Fitting a minibinder to the helical surface of a DMP19-like protein

A mostly helical protein surface poses an awkward chemical problem. At this site, aromatic rings and leucines sit among glycines, polar amides and charged groups, so a partner has to cover greasy patches without stranding polar atoms away from water. The target is a DNA mimic protein DMP19 C-terminal domain-containing protein from Actinoplanes, and the design is a 68-residue minibinder.

The target sequence: MNVIDAVWKRACGHQGGGVGDRHLSALLLVHGAMLNGGAGTAVVGFDPAELRAAVEACEYFGLNGLASLFREIPAAAASADDEERLNAAFQDMDPDGLMVPAAFEDRYAATPEDFDPVAKRRFGRGER

The starting binder: MKERISEEEAREIIKEVIEPIKAKFSNEWLLEAALSNGAILLYRKLKDRIDMSEEEFSRLFDEVLEEQ

Every effect on binding described here comes from a calculation rather than an experiment, and the structures are computed too. Each step makes a change to the parent, meaning the best design so far.

We begin with A33S, in the binder's second helix, which is predicted to improve binding. The alanine only grazes target W8, C12 and L28. Serine keeps those light contacts and also brushes target G32. No new hydrogen bond appears, so the contacts do not clearly explain the gain, though a slightly fuller fit may contribute. S33 becomes part of the parent.

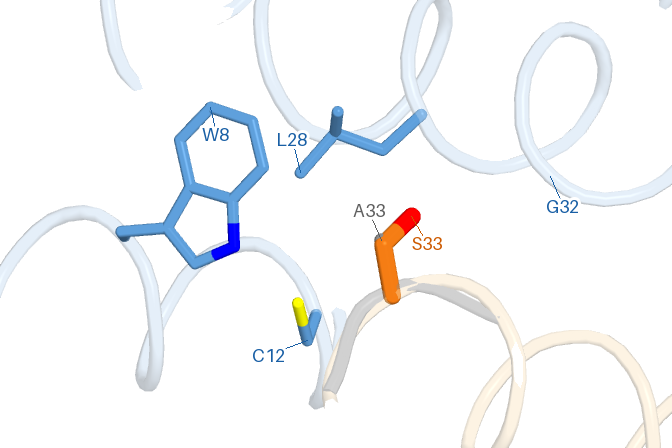
A33S beside target W8, C12, L28 and G32, with the old side chain in gray, the new one in orange and target residues in blue. Dashes in these pictures mark polar contacts in a single prediction; the text goes by what most predictions agree on, which may be fewer bonds.

Next comes L30A, in the same helix, and the calculation strongly disfavors it. The leucine lies against target G97 and P101, where a nonpolar side chain can cover exposed backbone and a proline ring. With only a methyl group left, the model cannot place the binder reliably, which suggests that this cover matters. L30 stays.

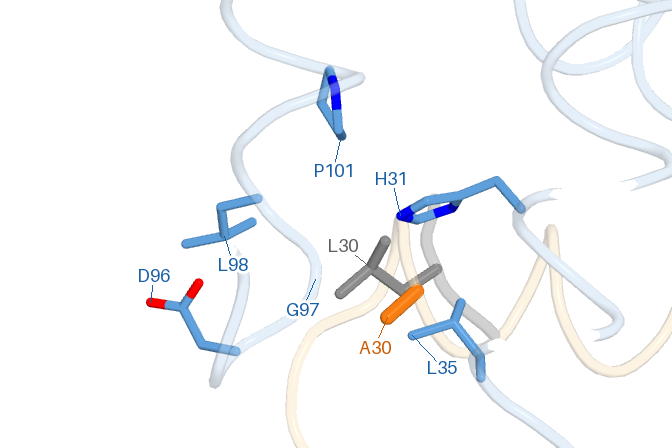
L30A among target H31, L35, G97 and P101.

With L30Q, the binder is much less likely to bind, by the model. Glutamine has the length to reach target G97 and P101, but it ends in a polar amide, and again no dependable arrangement of the complex emerges. Taken with alanine, this implies that the position needs both reach and hydrocarbon character. The parent is unchanged.

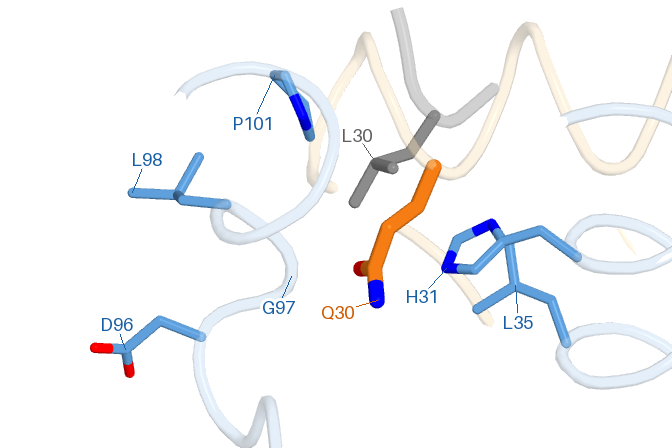
L30Q with target D96, G97, L98 and P101.

The step W29N has a large negative predicted effect. This second-helix tryptophan spreads across target I4, D5, W8, P101, F104 and E105, bridging stretches far apart in sequence. It also hydrogen bonds to target D5 and, through its backbone, to W8. Asparagine can form hydrogen bonds but has nothing like the indole's broad surface, which probably explains why the binder's placement becomes uncertain. The tryptophan is kept.

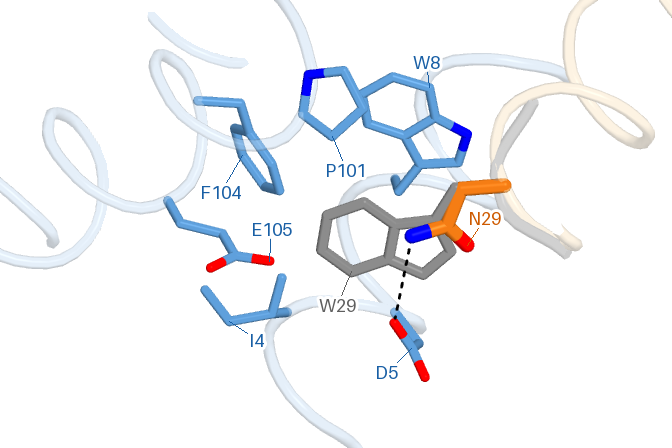
W29N surrounded by target I4, D5, W8, P101, F104 and E105.

One helical turn along, E32F is predicted to impair binding. In the parent, the glutamate rests against target C12. Phenylalanine touches both C12 and K9, and binder E28 gains a salt bridge to that lysine, while binder N37 loses contact with target A33. The ring may shift the helix or suit its charged surroundings poorly, but the contacts do not settle the cause. The change is dropped.

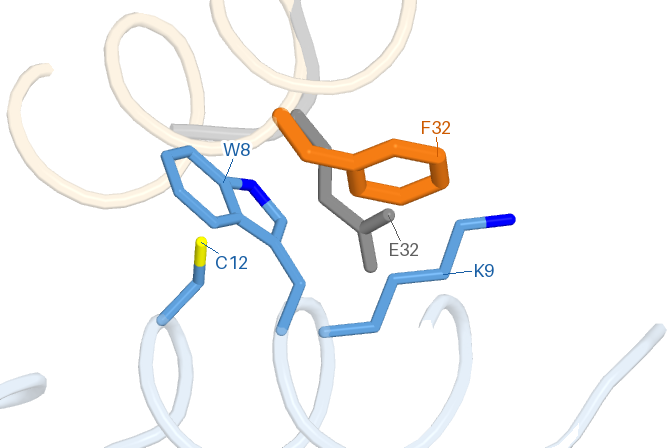
E32F near target W8, K9 and C12.

The calculation strongly disfavors N37F, farther down the second helix. The asparagine sits over target G32 and A33 and hydrogen bonds to target N36 and the backbone of L29. Phenylalanine gives up those bonds and extends to target T41 and F46, while binder N27 picks up target L98. Despite the wider contact, such a large ring probably keeps the helices from seating closely. The parent stands.

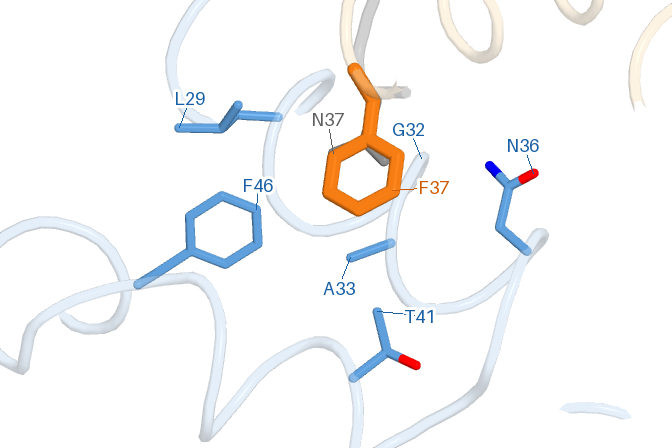
N37F facing target L29, G32, A33, N36, T41 and F46.

E32T leaves predicted binding about the same. Threonine meets target C12 just as glutamate does, although binder S36 loses its hydrogen bond to that cysteine's backbone. The negative charge at binder position 32 therefore seems dispensable. With no clear gain, the parent keeps E32.

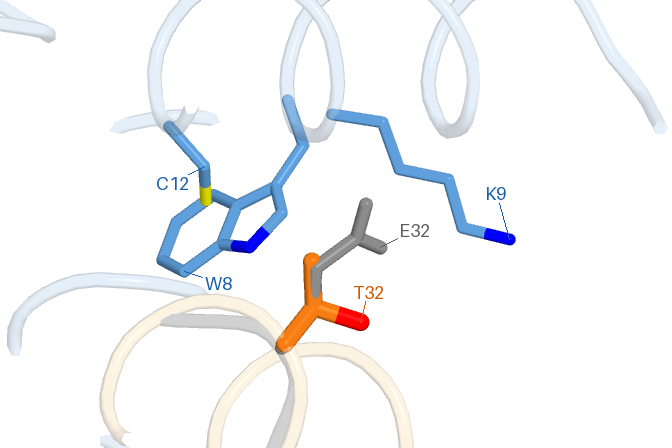
E32T alongside target W8, K9 and C12.

For A34H, also in the second helix, the predicted effect is strongly negative. The alanine's backbone hydrogen bonds to target N36. Histidine bonds instead to the backbone of target G32 and presses against G32, L35 and N36. Binder N27 and S33 gain contacts, but binder N37 loses both its bond to target N36 and its contact with target A33. The added bulk appears to rearrange a close fit, and the change is discarded.

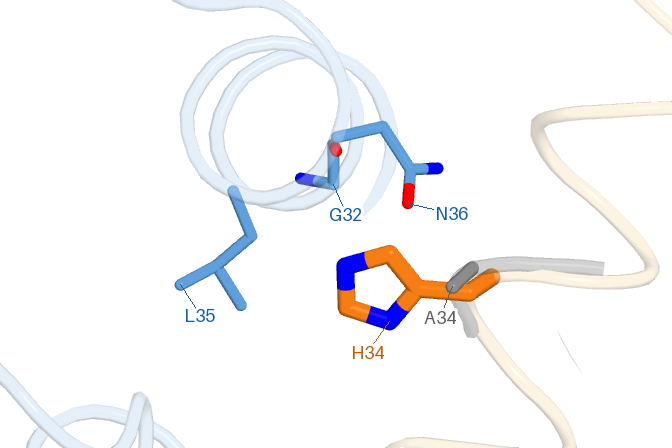
A34H opposite target G32, L35 and N36.

N37A makes the design more likely to bind, by the model. Alanine gives up the hydrogen bonds to target L29 and N36 but stays against G32 and A33, and binder L30 now reaches target L35. Because glycine has no side chain, target G32 allows a very close approach, which a methyl group may exploit better than an amide that must shed water. A37 is carried forward.

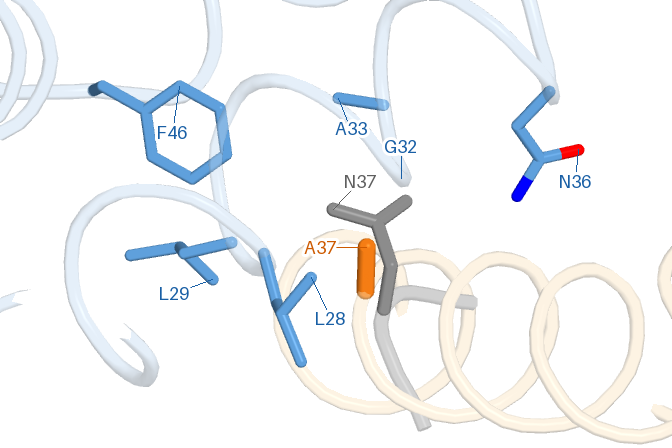
N37A with target L29, G32, A33 and N36.

On this new parent, S33F is predicted to impair binding severely. The serine nestles against target L28, whereas with phenylalanine the model finds no trustworthy way to dock the binder. There are no new contacts to interpret, but the likeliest reading is that the ring is too big for the space. Serine remains.

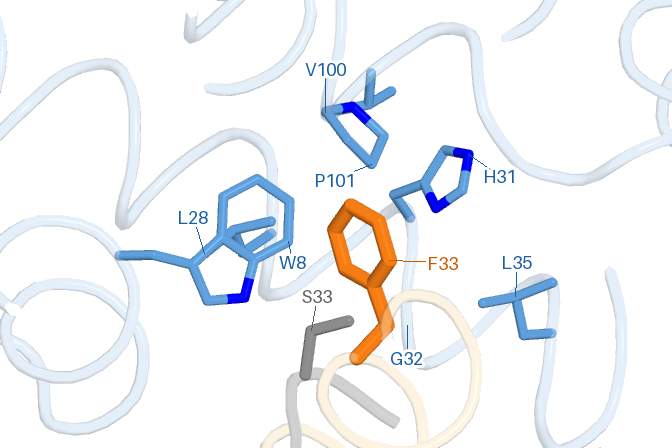
S33F amid target W8, L28, H31, G32, L35 and P101.

S33L is also disfavored by the calculation, though less heavily. Leucine reaches beyond target L28 to W8, C12, H31, G32 and L35. Meanwhile binder I21 loses target N36, binder L30 loses target L35, and binder S36 loses its hydrogen bond to target C12. Filling this spot seems to pry other parts of the interface apart, so S33 is retained.

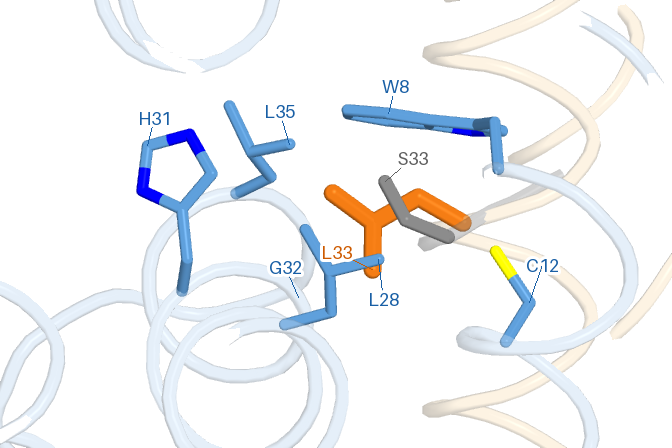
S33L among target W8, C12, L28, H31, G32 and L35.

In the loop between the binder's first and second helices, F25R has a positive predicted effect. Both side chains lie against target L35, and binder K24 loses its hydrogen bond to that leucine's backbone, so the contacts alone do not explain the gain. Possibly arginine's hydrocarbon stem supplies enough packing while its charged tip suits the nearby water. R25 joins the parent.

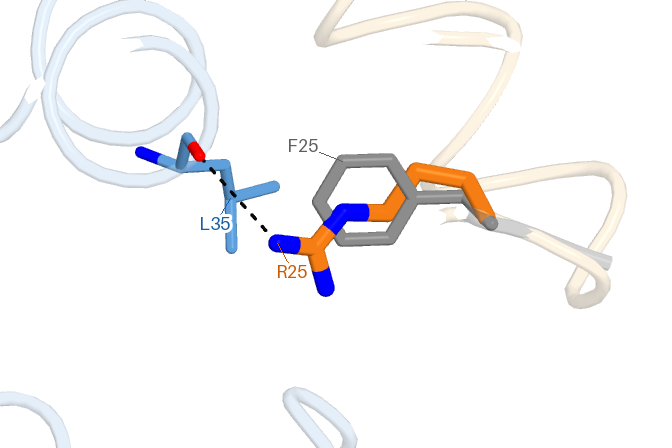
F25R next to target L35.

I21V, in the first helix, is predicted to impair binding. Isoleucine rests against target N36, and valine, one carbon shorter, hardly reaches it. Binder A34 gains contact with target L35, but that apparently does not make up for the lost reach. The parent keeps I21.

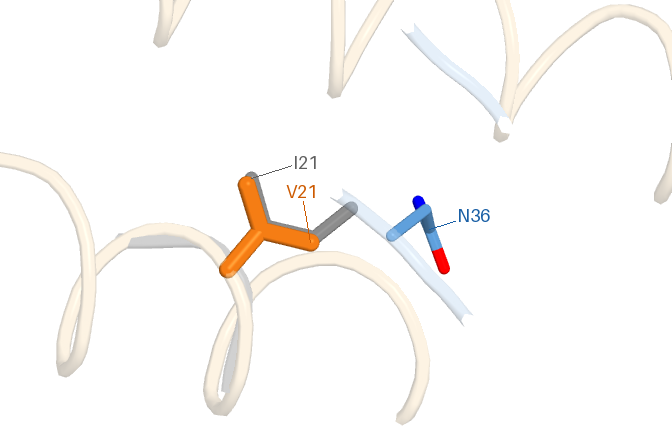
I21V beside target N36.

The model rates A34N as less likely to bind. Asparagine touches target L35 and N36 and makes its own hydrogen bond to N36 in place of alanine's backbone bond. Binder K24 regains its bond to target L35 and binder L41 meets target A33, but binder I21 and R25 lose their hold on target N36 and L35. As with histidine, a larger residue here seems to unsettle its neighbors. Alanine stays.

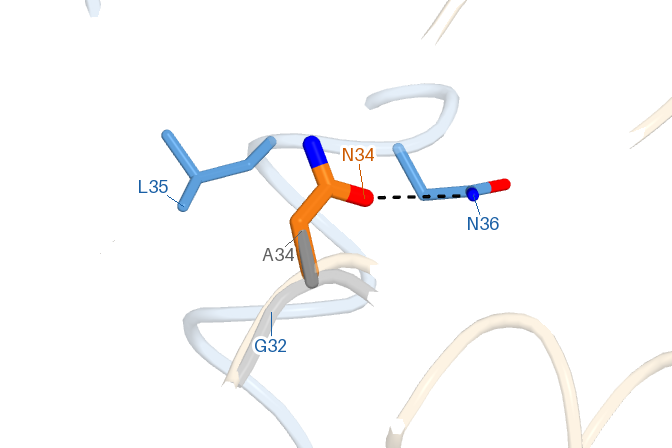
A34N with target G32, L35 and N36.

A37L is strongly disfavored by the calculation. In the current parent, the alanine contacts target L29 and G32. Leucine adds target A33 and F46, while binder L30 slips off target L35. Since alanine outperforms asparagine, and both leucine and phenylalanine fare badly, small size probably matters more here than greasiness. A37 is kept.

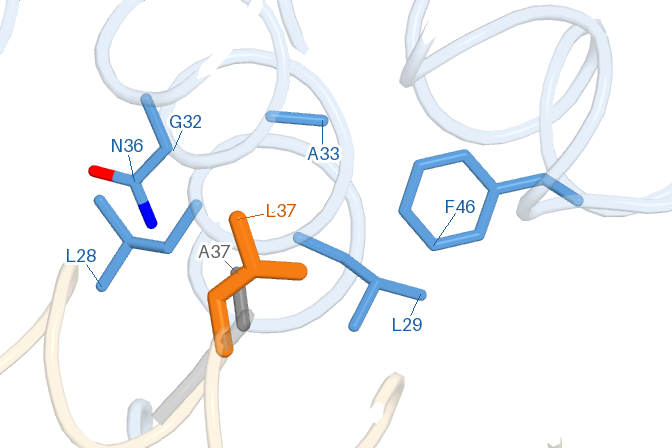
A37L facing target L29, G32, A33 and F46.

The predicted effect of R44A, well along the second helix, is negative. Arginine forms a salt bridge with target E50 and a hydrogen bond to the backbone of target G45, while alanine makes no lasting contact. A long, positively charged side chain can serve both a carboxylate and a backbone carbonyl, so removing it plausibly loosens this edge of the interface. R44 remains.

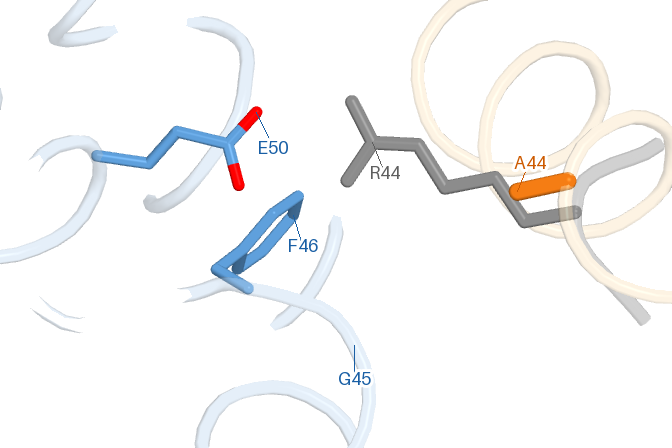
R44A near target G45, F46 and E50.

Back in the first helix, K24Y is predicted to impair binding. The lysine only skims target L35 and N36. Tyrosine leans on L35 and hydrogen bonds to its backbone, and binder A34 also meets that leucine, but binder R25 loses it. The ring may simply displace a neighbor that serves this patch better. The change is not adopted.

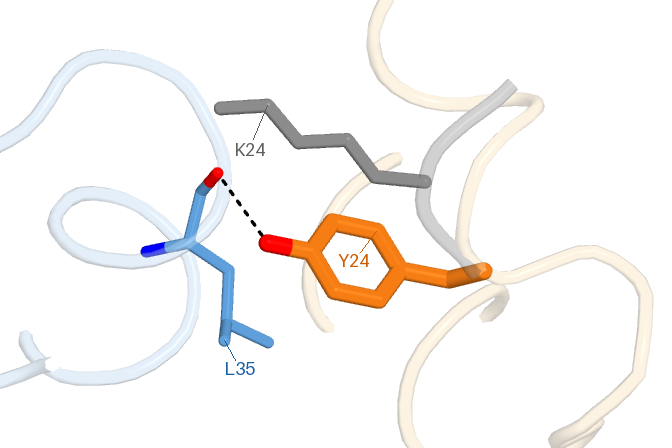
K24Y beside target L35, with the old binder laid onto the new pose.

L41S, in the second helix, leaves the design less likely to bind, by the model. Leucine covers target G45 and F46, whereas serine makes only glancing contact with F46. A short polar group is probably a poor substitute for hydrocarbon against an aromatic ring, and the leucine is retained.

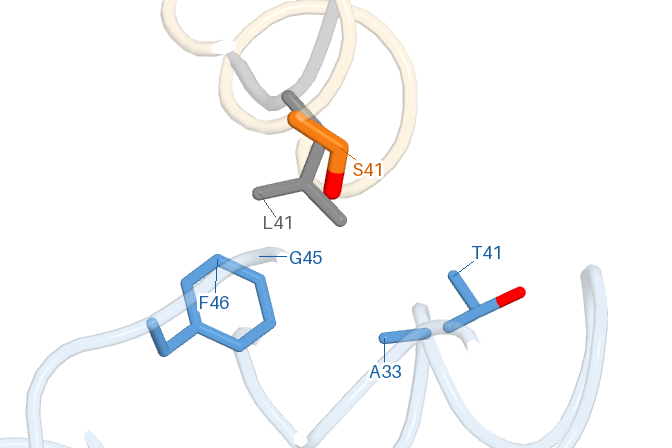
L41S with target A33, T41, G45 and F46.

The best design overall is A33S+N37A+F25R. By the model it is far more likely to bind than the starting binder, and its interface is predicted with confidence.

Its sequence: MKERISEEEAREIIKEVIEPIKAKRSNEWLLESALSAGAILLYRKLKDRIDMSEEEFSRLFDEVLEEQ

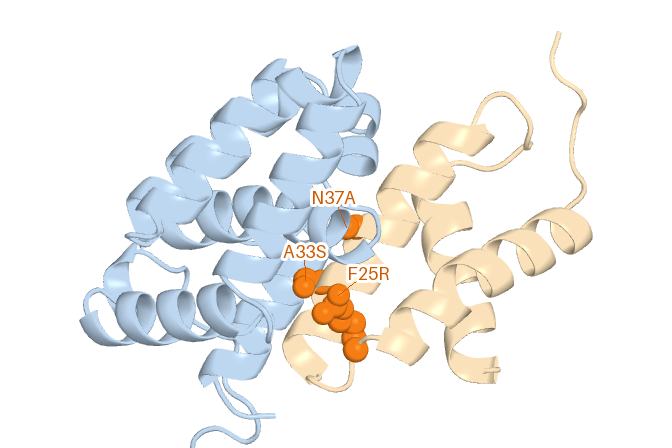
The whole final complex, with the target in pale blue, the binder in pale orange and the side chains changed by A33S+N37A+F25R as orange spheres.

The predictions favor a binder helix with substantial side chains toward either end of its contact face and small ones in the middle. At one end, binder W29 provides a broad aromatic surface across target I4, W8, P101 and F104, along with a hydrogen bond to D5, and binder L30 lays hydrocarbon over target L35, G97 and P101. At the other, binder L41 covers target G45 and F46, and binder R44 supplies a positive charge for target E50. Between them, where the helix passes close to target L28, L29, G32 and N36, the calculation prefers serine at binder position 33 and alanine at 34 and 37.

Around that core, the predictions favor the reach of binder I21 toward target N36, and arginine over phenylalanine at binder position 25, beside target L35. Binder position 32 accepts glutamate or threonine. The changes to avoid are trimming binder positions 21, 29, 30, 41 or 44, making 30 polar, placing aromatic rings at 24 or 32, and adding bulk at 33, 34 or 37, where larger side chains can touch more of the target and still weaken predicted binding.